A site built mostly from helices, with hydrophobic side chains set among charged ones, poses a double problem: a binder must cover the nonpolar surface without stripping water from charges that it leaves unpaired. Here the site belonged to a DNA polymerase beta superfamily protein from Eubacterium ventriosum, and the binder was an antibody Fv. All structures and binding effects described here were computed, and none was measured in a laboratory.

Target sequence: MADRFRKIMGEYFSTKKSLYHYISMAEGNYREYLKTEMVRAKKYFYVLRPVLACRWILERGTPPPMLFRELMESELPKELVPEVEKLLDLKMNSPEIKEIPRVDRINKYLNESIEEIKFKLKSVGENKEVQWEELNKVFLEEID

Starting design: VH: EVQLVESGGGLVQPGGSLRLSCAASGFEYRIPNMHWVRQAPGKGLEWVASIWRVLGATYYADSVKGRFTISADTSKNTAYLQMNSLRAEDTAVYYCARSKSFTSFHYWGQGTLVTVSS VL: DIQMTQSPSSLSASVGDRVTITCRASQSILSNLAWYQQKPGKAPKLLIYSASSLQSGVPSRFSGSRSGTDFTLTISSLQPEDFATYYCQQAFSSIVTFGQGTKVEIK

The predicted pose of the binder on its target:
Amino acid sequence: MADRFRKIMGEYFSTKKSLYHYISMAEGNYREYLKTEMVRAKKYFYVLRPVLACRWILERGTPPPMLFRELMESELPKELVPEVEKLLDLKMNSPEIKEIPRVDRINKYLNESIEEIKFKLKSVGENKEVQWEELNKVFLEEID
Amino acid sequence: EVQLVESGGGLVQPGGSLRLSCAASGFEYRIPNMHWVRQAPGKGLEWVASIWRVLGATYYADSVKGRFTISADTSKNTAYLQMNSLRAEDTAVYYCARSKSFTSFHYWGQGTLVTVSS
Amino acid sequence: DIQMTQSPSSLSASVGDRVTITCRASQSILSNLAWYQQKPGKAPKLLIYSASSLQSGVPSRFSGSRSGTDFTLTISSLQPEDFATYYCQQAFSSIVTFGQGTKVEIK
């Protein structure tokens, strides 16, 4: 019983810790690399990957896939796919240090996604007492 | 071929209780979120409650706070709405829904009717 | 709570007409806006998510747009199967709200 309880507690916190880790990474990288008029194409993926990983976790409750293309196919809005494909091409076919003009459509999407995810995670802190129903249920199942 | 199926609706007197169920099937993963939306006869859609299991959080419309409780049993892939202290204005078709992210309800059940009258 | 003001409450149109339905949020919701279609006796069906993204299987005559807190659903050429009630919905906050609905009727 104690071991199963610790596993369920760890799984809950591990998922929540992953969301906080990814969103912190996304926000930090956005601020550091994407706010200037000229940016490096590779740095977009330092924000895209963690943002899409958060959306995957919120939708599915499982670890996000390792492949960016799988994240993109699942979580990225369809209308942004052509713009992100262009960034992938630039990343593959340009020197890493090459800068491009900021892609405002992608920057807007990333900034708004970060704000949405942060807002959802803030409200979870406000409803902390609700988590104990799931834990109590697991506890009771172990006794039975 | 994902599916959501509500059950547990029926006729109940004011002040009574009823528990609705929403069974999910065809999904690759366990319930990360589930929502209840109701529609009174001839009226629009009204959100009732949400459970976000991956966040450990539940949320309620002001009209049902303190009377309704949303929960989920992931081992049965089923969500529940416990409705207590029912009132005539709770009469509605109750839909369960599941969001794809946290922006929209991608999947809906067929609805179950709850009638609260003497 | 975030209020969603939808207009018009109803409209009459003919097959082939361009139909526009609007929804205004009482505060910024970014692009967190969905549009649903509901036919009598049926569950709602998602048409547009994230303000302008077309749901899979939805005809391309449906489109959504955003200008600040104003959102628009457009049906470019109304078809017989489009006579239904349409709802907007936000989930930017933890409290979900719907517009009151727009009934699209045959003229």
């Amino acid at each position: 019983m104690a071991d199963r309880f610790r596993k369920i507690m760890g799984e809950y916190f591990s998922t929540k810790k992953s969301l906080y880790h990814y969103i912190s990474m996304a926000e930090g990288n956005y601020r550091e690399y994407l706010k200037t008029e000229m940016v490096r194409a590779k740095k977009y993926f330092y924000v895209l990957r963690p943002v899409l990983a958060c959306r995957w976790i919120l939708e599915r409750g499982t670890p996000p896939p390792m492949l960016f293309r799988e994240l993109m196919e699942s979580e990225l809005p369809k209308e942004l796919v052509p713009e992100v494909e262009k960034l992938l091409d630039l990343k593959m076919n340009s020197p890493e240090i090459k800068e491009i003009p900021r892609v405002d459509r992608i920057n807007k999407y990333l900034n708004e996604s970060i704000e949405e995810i942060k807002f959802k995670l803030k409200s979870v802190g406000e409803n902390k007492e609700v988590q104990w129903e799931e834990l109590n249920k697991v506890f009771l199942e172990e006794i039975d | 071929e994902v599916q959501l199926v509500e059950s547990g609706g029926g006729l109940v007197q004011p002040g009574g209780s009823l528990r609705l169920s929403c069974a999910a099937s065809g999904f690759e993963y366990r319930i990360p979120n589930m929502h209840w939306v109701r529609q009174a006869p001839g009226k629009g859609l009204e959100w009732v409650a949400s459970i976000w299991r991956v966040l450990g959080a539940t949320y309620y419309a002001d009209s049902v706070k303190g009377r309704f409780t949303i929960s989920a049993d992931t081992s049965k892939n089923t969500a529940y709405l416990q409705m207590n202290s029912l009132r005539a204005e709770d009469t509605a078709v109750y839909y369960c829904a599941r969001s794809k992210s946290f922006t929209s309800f991608h999947y809906w059940g067929q609805g179950t009717l709850v009638t609260v009258s003497s | 709570d975030i209020q969603m003001t939808q207009s018009p409450s109803s409209l009459s149109a003919s097959v082939g007409d361009r139909v526009t339905i609007t929804c205004r949020a009482s505060q910024s919701i970014l692009s967190n806006l969905a549009w649903y279609q509901q036919k009598p006796g049926k569950a709602p069906k998602l048409l547009i998510y994230s303000a302008s993204s077309l749901q899979s299987g939805v005809p391309s005559r449906f489109s959504g747009s955003r200008s600040g807190t104003d959102f628009t659903l457009t049906i470019s050429s109304l078809q017989p199967e489009d006579f239904a009630t349409y709802y907007c919905q936000q989930a930017f906050s933890s409290i979900v709200t719907f517009g009151q609905g727009t009934k699209v009727e045959i003229k």

Numbering runs sequentially along each chain. Binder residues are marked heavy or light, and unmarked residues belong to the target. Each variant was made from the best design so far, called the baseline, and compared with it.

## Variant 1: heavy R53N, light N32S

Heavy Arg53 only grazed Tyr12 and Glu134, and light Asn32 only grazed Glu116. With heavy R53N and light N32S, predicted affinity was higher than that of the starting design, and both edits entered the baseline.

Heavy Asn53 made no lasting contact, whereas light Ser32 formed a hydrogen bond to Glu116. The short hydroxyl side chain may have met the carboxylate better than the amide had, although removing a largely idle arginine could also have helped.

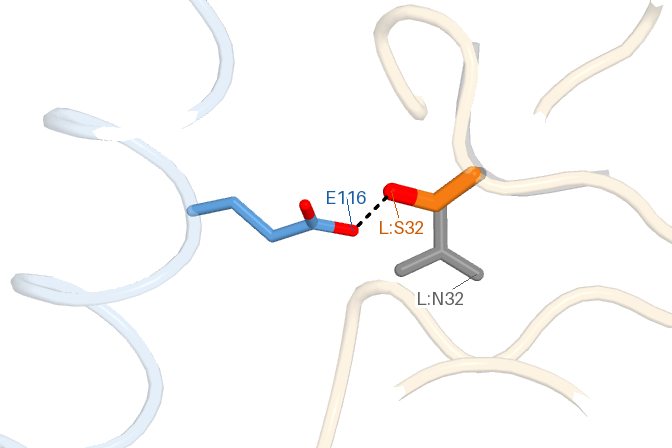
Light N32S beside Glu116, with the old side chain in gray, the new one in orange and the target in blue. These views use one predicted model apiece and draw its polar contacts as dashes; the text counts only contacts that most of the models share.

## Variant 2: heavy P32E, light S53L

Heavy Pro32 rested against Glu59 and Arg60, and light Ser53 was hydrogen-bonded to Glu79. Heavy P32E with light S53L left the Fv an about equally good binder in the model, and the baseline stood.

Heavy Glu32 also reached Gly61, and light Leu53 traded the hydrogen bond for packing against Pro77 and Glu79. Heavy Tyr29 gained a hydrogen bond to Glu59. These gains may have been offset by the lost bond and by placing one carboxylate near another.

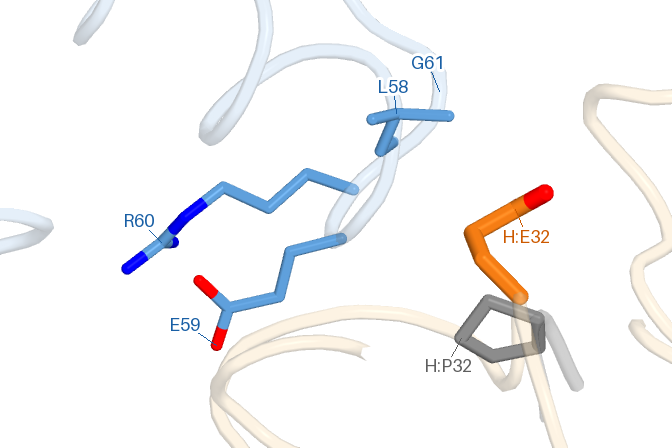
Heavy P32E beside Leu58, Glu59, Arg60 and Gly61.

## Variant 3: heavy T58L, light F92Q

Heavy T58L replaced a residue with no stable contact in the baseline, and light F92Q removed a ring lying against Glu116 and Phe119. By the model's reckoning, the variant was a weaker binder, and it was set aside.

Heavy Leu58 merely brushed Gln131, and light Gln92 kept Phe119 but lost Glu116. Heavy Tyr59 lost its hydrogen bond to Ser123, and light Leu30 its packing against Glu112. A flexible amide was probably a poor substitute for a broad aromatic face, though the edits were not separated.

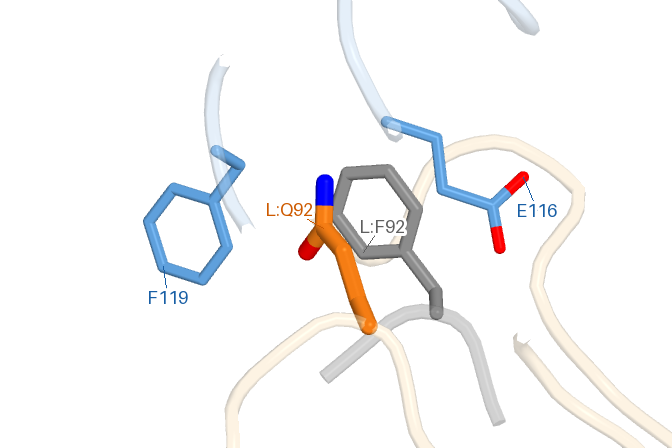
Light F92Q beside Glu116 and Phe119.

## Variant 4: heavy Y29R, heavy L55M

Heavy Tyr29 had no persistent partner in this baseline, while heavy Leu55 lay against Leu58 and Val124. In silico, heavy Y29R with L55M lowered affinity sharply, and neither edit was kept.

Heavy Arg29 found no partner either, and heavy Met55 retained the leucine's contacts. Heavy Arg30 gained a salt bridge to Glu11, but heavy Val54 came away from Leu58 and heavy Tyr59 lost its bond to Ser123. The more flexible methionine may have unsettled CDR-H2, or the added charge may have disturbed CDR-H1.

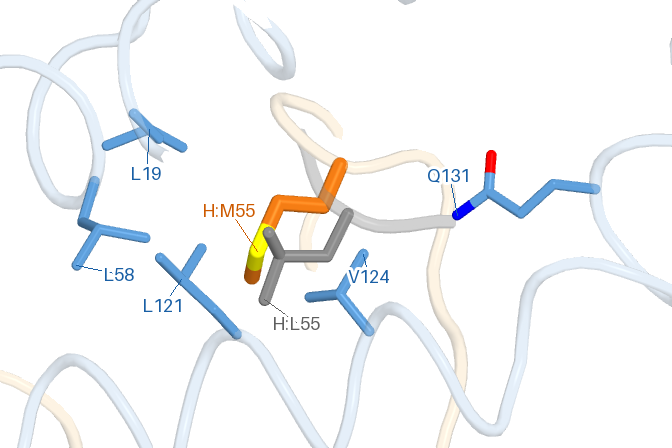
Heavy L55M among Leu19, Leu58, Leu121, Val124 and Gln131.

## Variant 5: heavy E28R, heavy L55W

Heavy E28R reversed a charge at the fringe of Arg60, and heavy L55W enlarged the side chain touching Leu58 and Val124. The computed verdict was greatly reduced binding, and the baseline was retained.

The variant could not be placed reliably on the target, so its contacts were unknown. Tryptophan may have been too bulky for the leucine's niche, and arginine may have been repelled by Arg60.

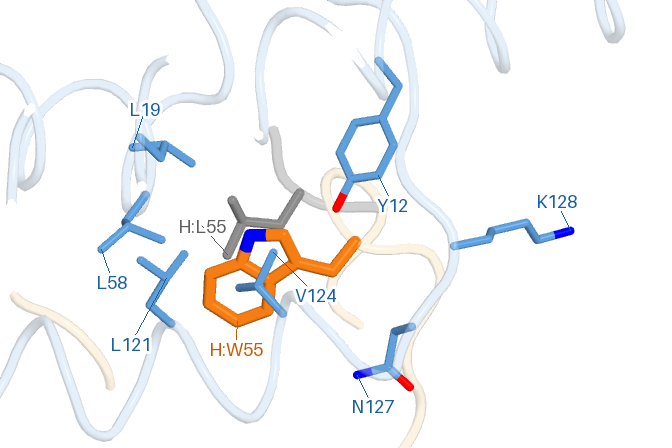
Heavy L55W with target residues including Leu19, Leu58, Leu121 and Val124.

## Variant 6: heavy P32W, light S31N

Heavy P32W replaced the proline against Glu59 and Arg60, and light S31N replaced a serine hydrogen-bonded to Glu112. Next to the baseline, the variant was predicted to bind worse, and it was dropped.

Heavy Trp32 packed against Arg60 and Gly61 and bonded to the Arg60 backbone, while light Asn31 still bonded to Glu112. Further hydrogen bonds appeared elsewhere, although heavy Phe102 lost Ile117. The contacts did not readily explain the decline.

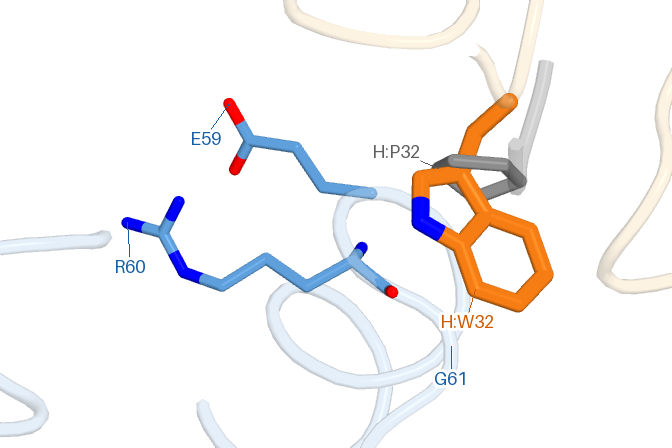
Heavy P32W beside Glu59, Arg60 and Gly61.

## Variant 7: light L54V, light S93T

Light Leu54 had no regular contact with the target, and light Ser93 lay against Phe119. With light L54V and S93T, modelled affinity seemed about the same as that of the baseline, which stayed in place.

Light Val54 remained uninvolved and light Thr93 still met Phe119, consistent with two conservative substitutions. The bond from heavy Tyr59 to Ser123 vanished here too, suggesting that its loss alone did not explain the earlier declines.

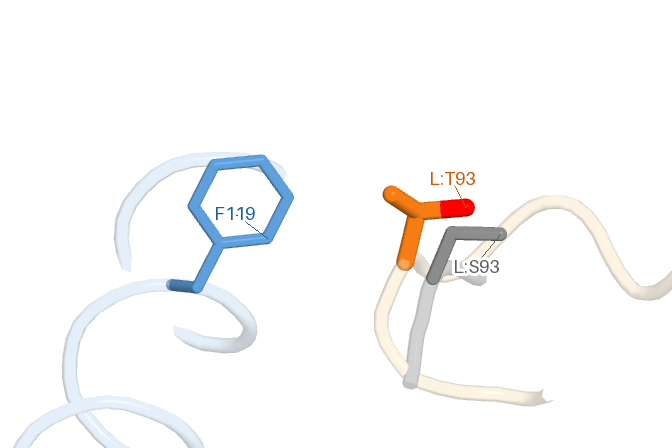
Light S93T beside Phe119.

## Variant 8: light L30D, light L54F

Light L30D replaced a leucine packed against Glu112 and Glu115, and light L54F changed the position that lacked a target partner. The pair left the Fv a far weaker predicted binder and was discarded.

No trustworthy bound arrangement emerged. Repulsion between the new aspartate and the two glutamates was a plausible cause, though an effect of the phenylalanine could not be excluded.

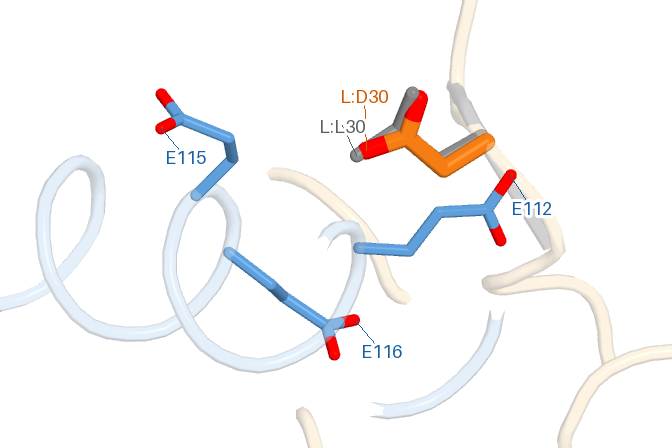
Light L30D, laid onto the earlier design's pose, beside Glu112, Glu115 and Glu116.

## Variant 9: heavy P32E, light S31N

Heavy P32E and light S31N were now combined, again replacing the proline at Glu59 and Arg60 and the serine bonded to Glu112. The model reckoned this variant a much weaker binder than the baseline, and it was not adopted.

Heavy Glu32 touched Glu59, Arg60 and Gly61, and light Asn31 kept the hydrogen bond, so the contacts offered no clear explanation. Suspicion fell on light S31N, shared with variant 6. However, light S53L might have masked a cost of heavy P32E in variant 2.

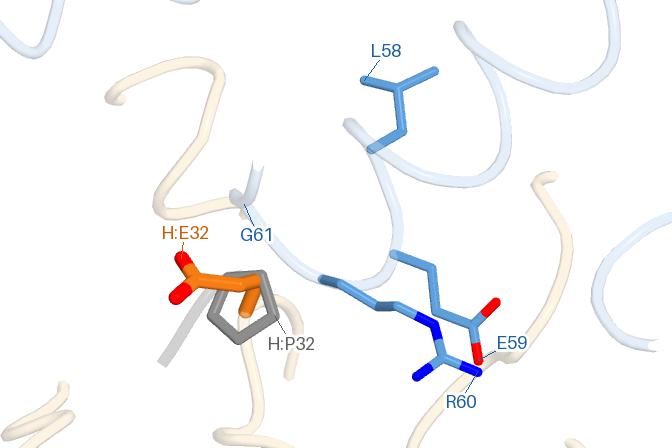
Heavy P32E with Leu58, Glu59, Arg60 and Gly61.

## Variant 10: light L30Q, light L54I

Light L30Q put a neutral amide where leucine met Glu112 and Glu115, and light L54I exchanged the noncontacting leucine for its isomer. In silico, the edits lowered affinity steeply, and the baseline was unchanged.

Again the model settled on no reliable complex. Since glutamine is uncharged, repulsion could not explain both results at light position 30. With valine apparently tolerated at light position 54, the likelier common cause was the loss of leucine's packing against the glutamates' methylene groups.

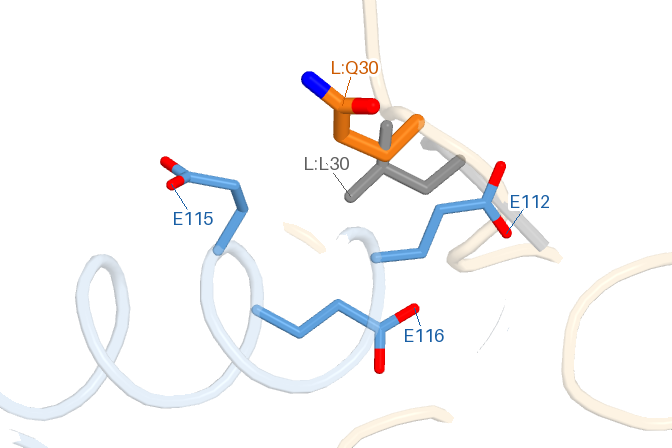
Light L30Q beside Glu112, Glu115 and Glu116.

## Variant 11: heavy R30P, heavy P32A

Heavy Arg30 only skirted Arg60, while heavy Pro32 contacted both Glu59 and Arg60. The predicted verdict on heavy R30P with P32A was improved binding, and both were carried forward.

Heavy Pro30 remained marginal and heavy Ala32 packed only against Arg60, but heavy Tyr29 gained a hydrogen bond to Glu59. Moving the proline may have shaped CDR-H1 to present the tyrosine, and removing a positive charge near Arg60 may also have helped. The same bond had appeared without net benefit in variant 2.

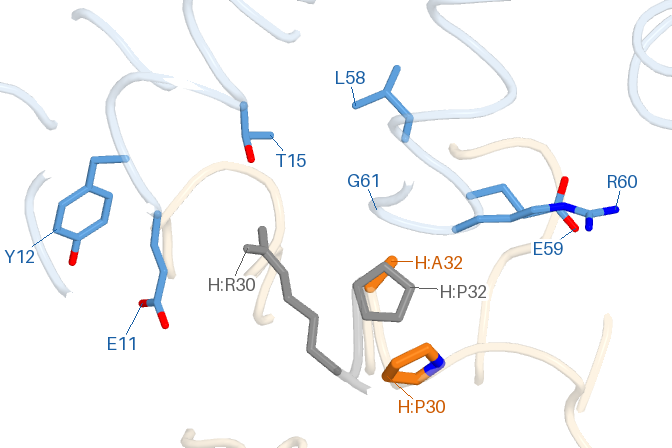
Heavy P32A and R30P with target residues including Glu11, Leu58, Glu59 and Arg60.

## Variant 12: heavy Y29F, light F92I

Heavy Y29F removed the hydroxyl from a tyrosine now bonded to Glu59 and packed against Glu59 and Arg60. Light F92I replaced the ring on Glu116 and Phe119. Next to the baseline, the variant bound far worse in the model and was rejected.

Heavy Phe29 retained only Arg60, and light Ile92 only Phe119. Light Ser94 lost its hydrogen bond to Ser123, although the backbone of light Ser93 gained one to Lys120. Each edit gave up a glutamate contact, so either or both could have been responsible.

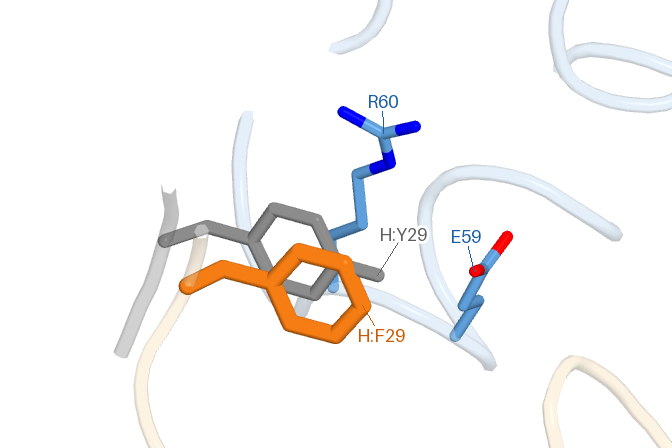
Heavy Y29F beside Glu59 and Arg60.

## Variant 13: heavy S101G, light S93F

Heavy Ser101 made only glancing contact with Arg55, as light Ser93 now did with Phe119 and Lys120. With heavy S101G and light S93F, computed affinity was higher than that of the baseline, and both edits were kept.

Light Phe93 packed against Phe119, and heavy Gly101 brushed Leu58 and Glu59. Heavy Glu28 gained a salt bridge to Arg60, and heavy Trp52 settled against Lys120 and Val124. In exchange, heavy Ala32 lost Arg60, and heavy Phe102 lost Arg55 and Glu116. Pairing two aromatic rings offered one explanation, but the glycine's flexibility may also have let the loops reseat.

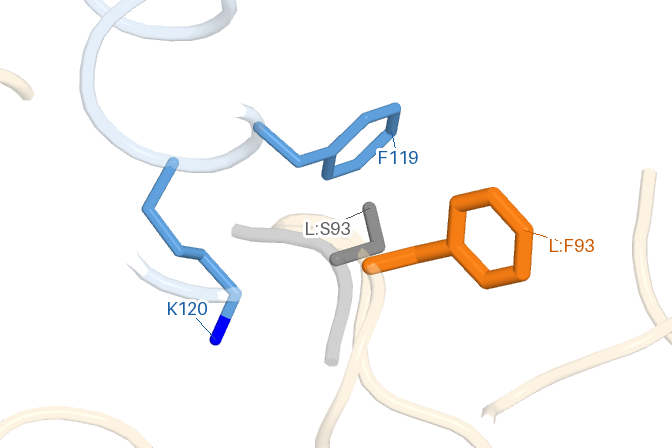
Light S93F beside Phe119 and Lys120.

## Variant 14: heavy N33Y, heavy T103F

Heavy Asn33 scarcely reached Leu58, and heavy Thr103 scarcely reached Glu116. Heavy N33Y with T103F left the Fv a weaker predicted binder, and neither was retained.

Heavy Tyr33 packed against Leu58 and bonded to its backbone, while heavy Phe103 only grazed Lys120. Despite added packing elsewhere, hydrogen bonds were lost from heavy Tyr59 to the Ser123 backbone, from light Ser94 to Ser123, and from the light Ser31 backbone to Glu112. The larger rings may have shifted the Fv away from these polar partners.

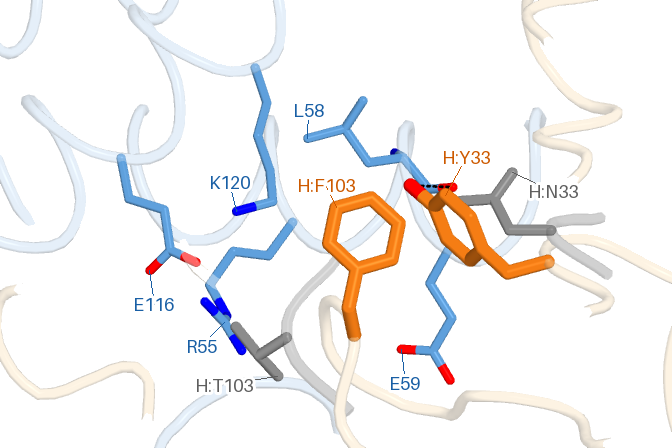
Heavy N33Y and T103F among Arg55, Leu58, Glu59, Glu116 and Lys120.

## The resulting interface

The best design overall was variant 13, which carried heavy R30P, P32A, R53N and S101G with light N32S and S93F. It was predicted to bind far better than the starting design, and its interface was modelled with confidence.

Final design: VH: EVQLVESGGGLVQPGGSLRLSCAASGFEYPIANMHWVRQAPGKGLEWVASIWNVLGATYYADSVKGRFTISADTSKNTAYLQMNSLRAEDTAVYYCARSKGFTSFHYWGQGTLVTVSS VL: DIQMTQSPSSLSASVGDRVTITCRASQSILSSLAWYQQKPGKAPKLLIYSASSLQSGVPSRFSGSRSGTDFTLTISSLQPEDFATYYCQQAFFSIVTFGQGTKVEIK

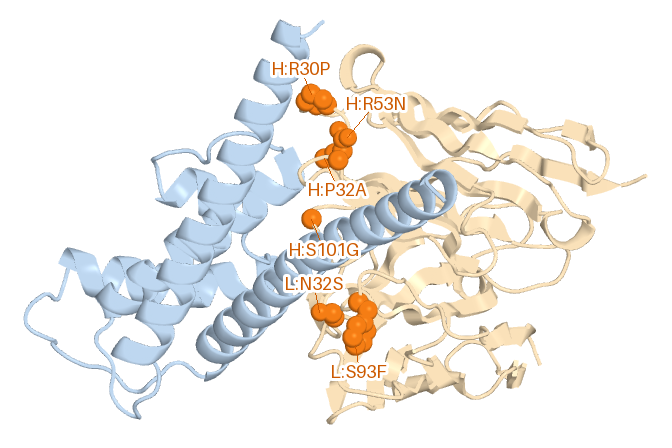
The whole final complex, with the target in pale blue, the binder in pale orange and the side chains that differ from the start as orange spheres.

Because edits came in pairs, preferences at single positions remained inferences. The predictions favored hydrophobic cover of the right size: leucine at heavy 55 against Leu19, Leu58 and Val124, leucine at light 30 across Glu112 and Glu115, and phenylalanines at light 92 and 93 against Phe119. Heavy Trp52 and Phe102, never varied, added packing around Lys120.

Around this packing, the predictions favored well-placed polar groups: glutamate at heavy 28 for Arg60, tyrosine at heavy 29 for Glu59, and serines at light 31 and 32 near Glu112 and Glu116. They also favored proline at heavy 30 and small residues at heavy 32 and 101. They went against variants with polar residues at light 30, methionine or tryptophan at heavy 55, nonaromatic residues at light 92, or large rings at heavy 32, 33 and 103, even when those rings came with new contacts.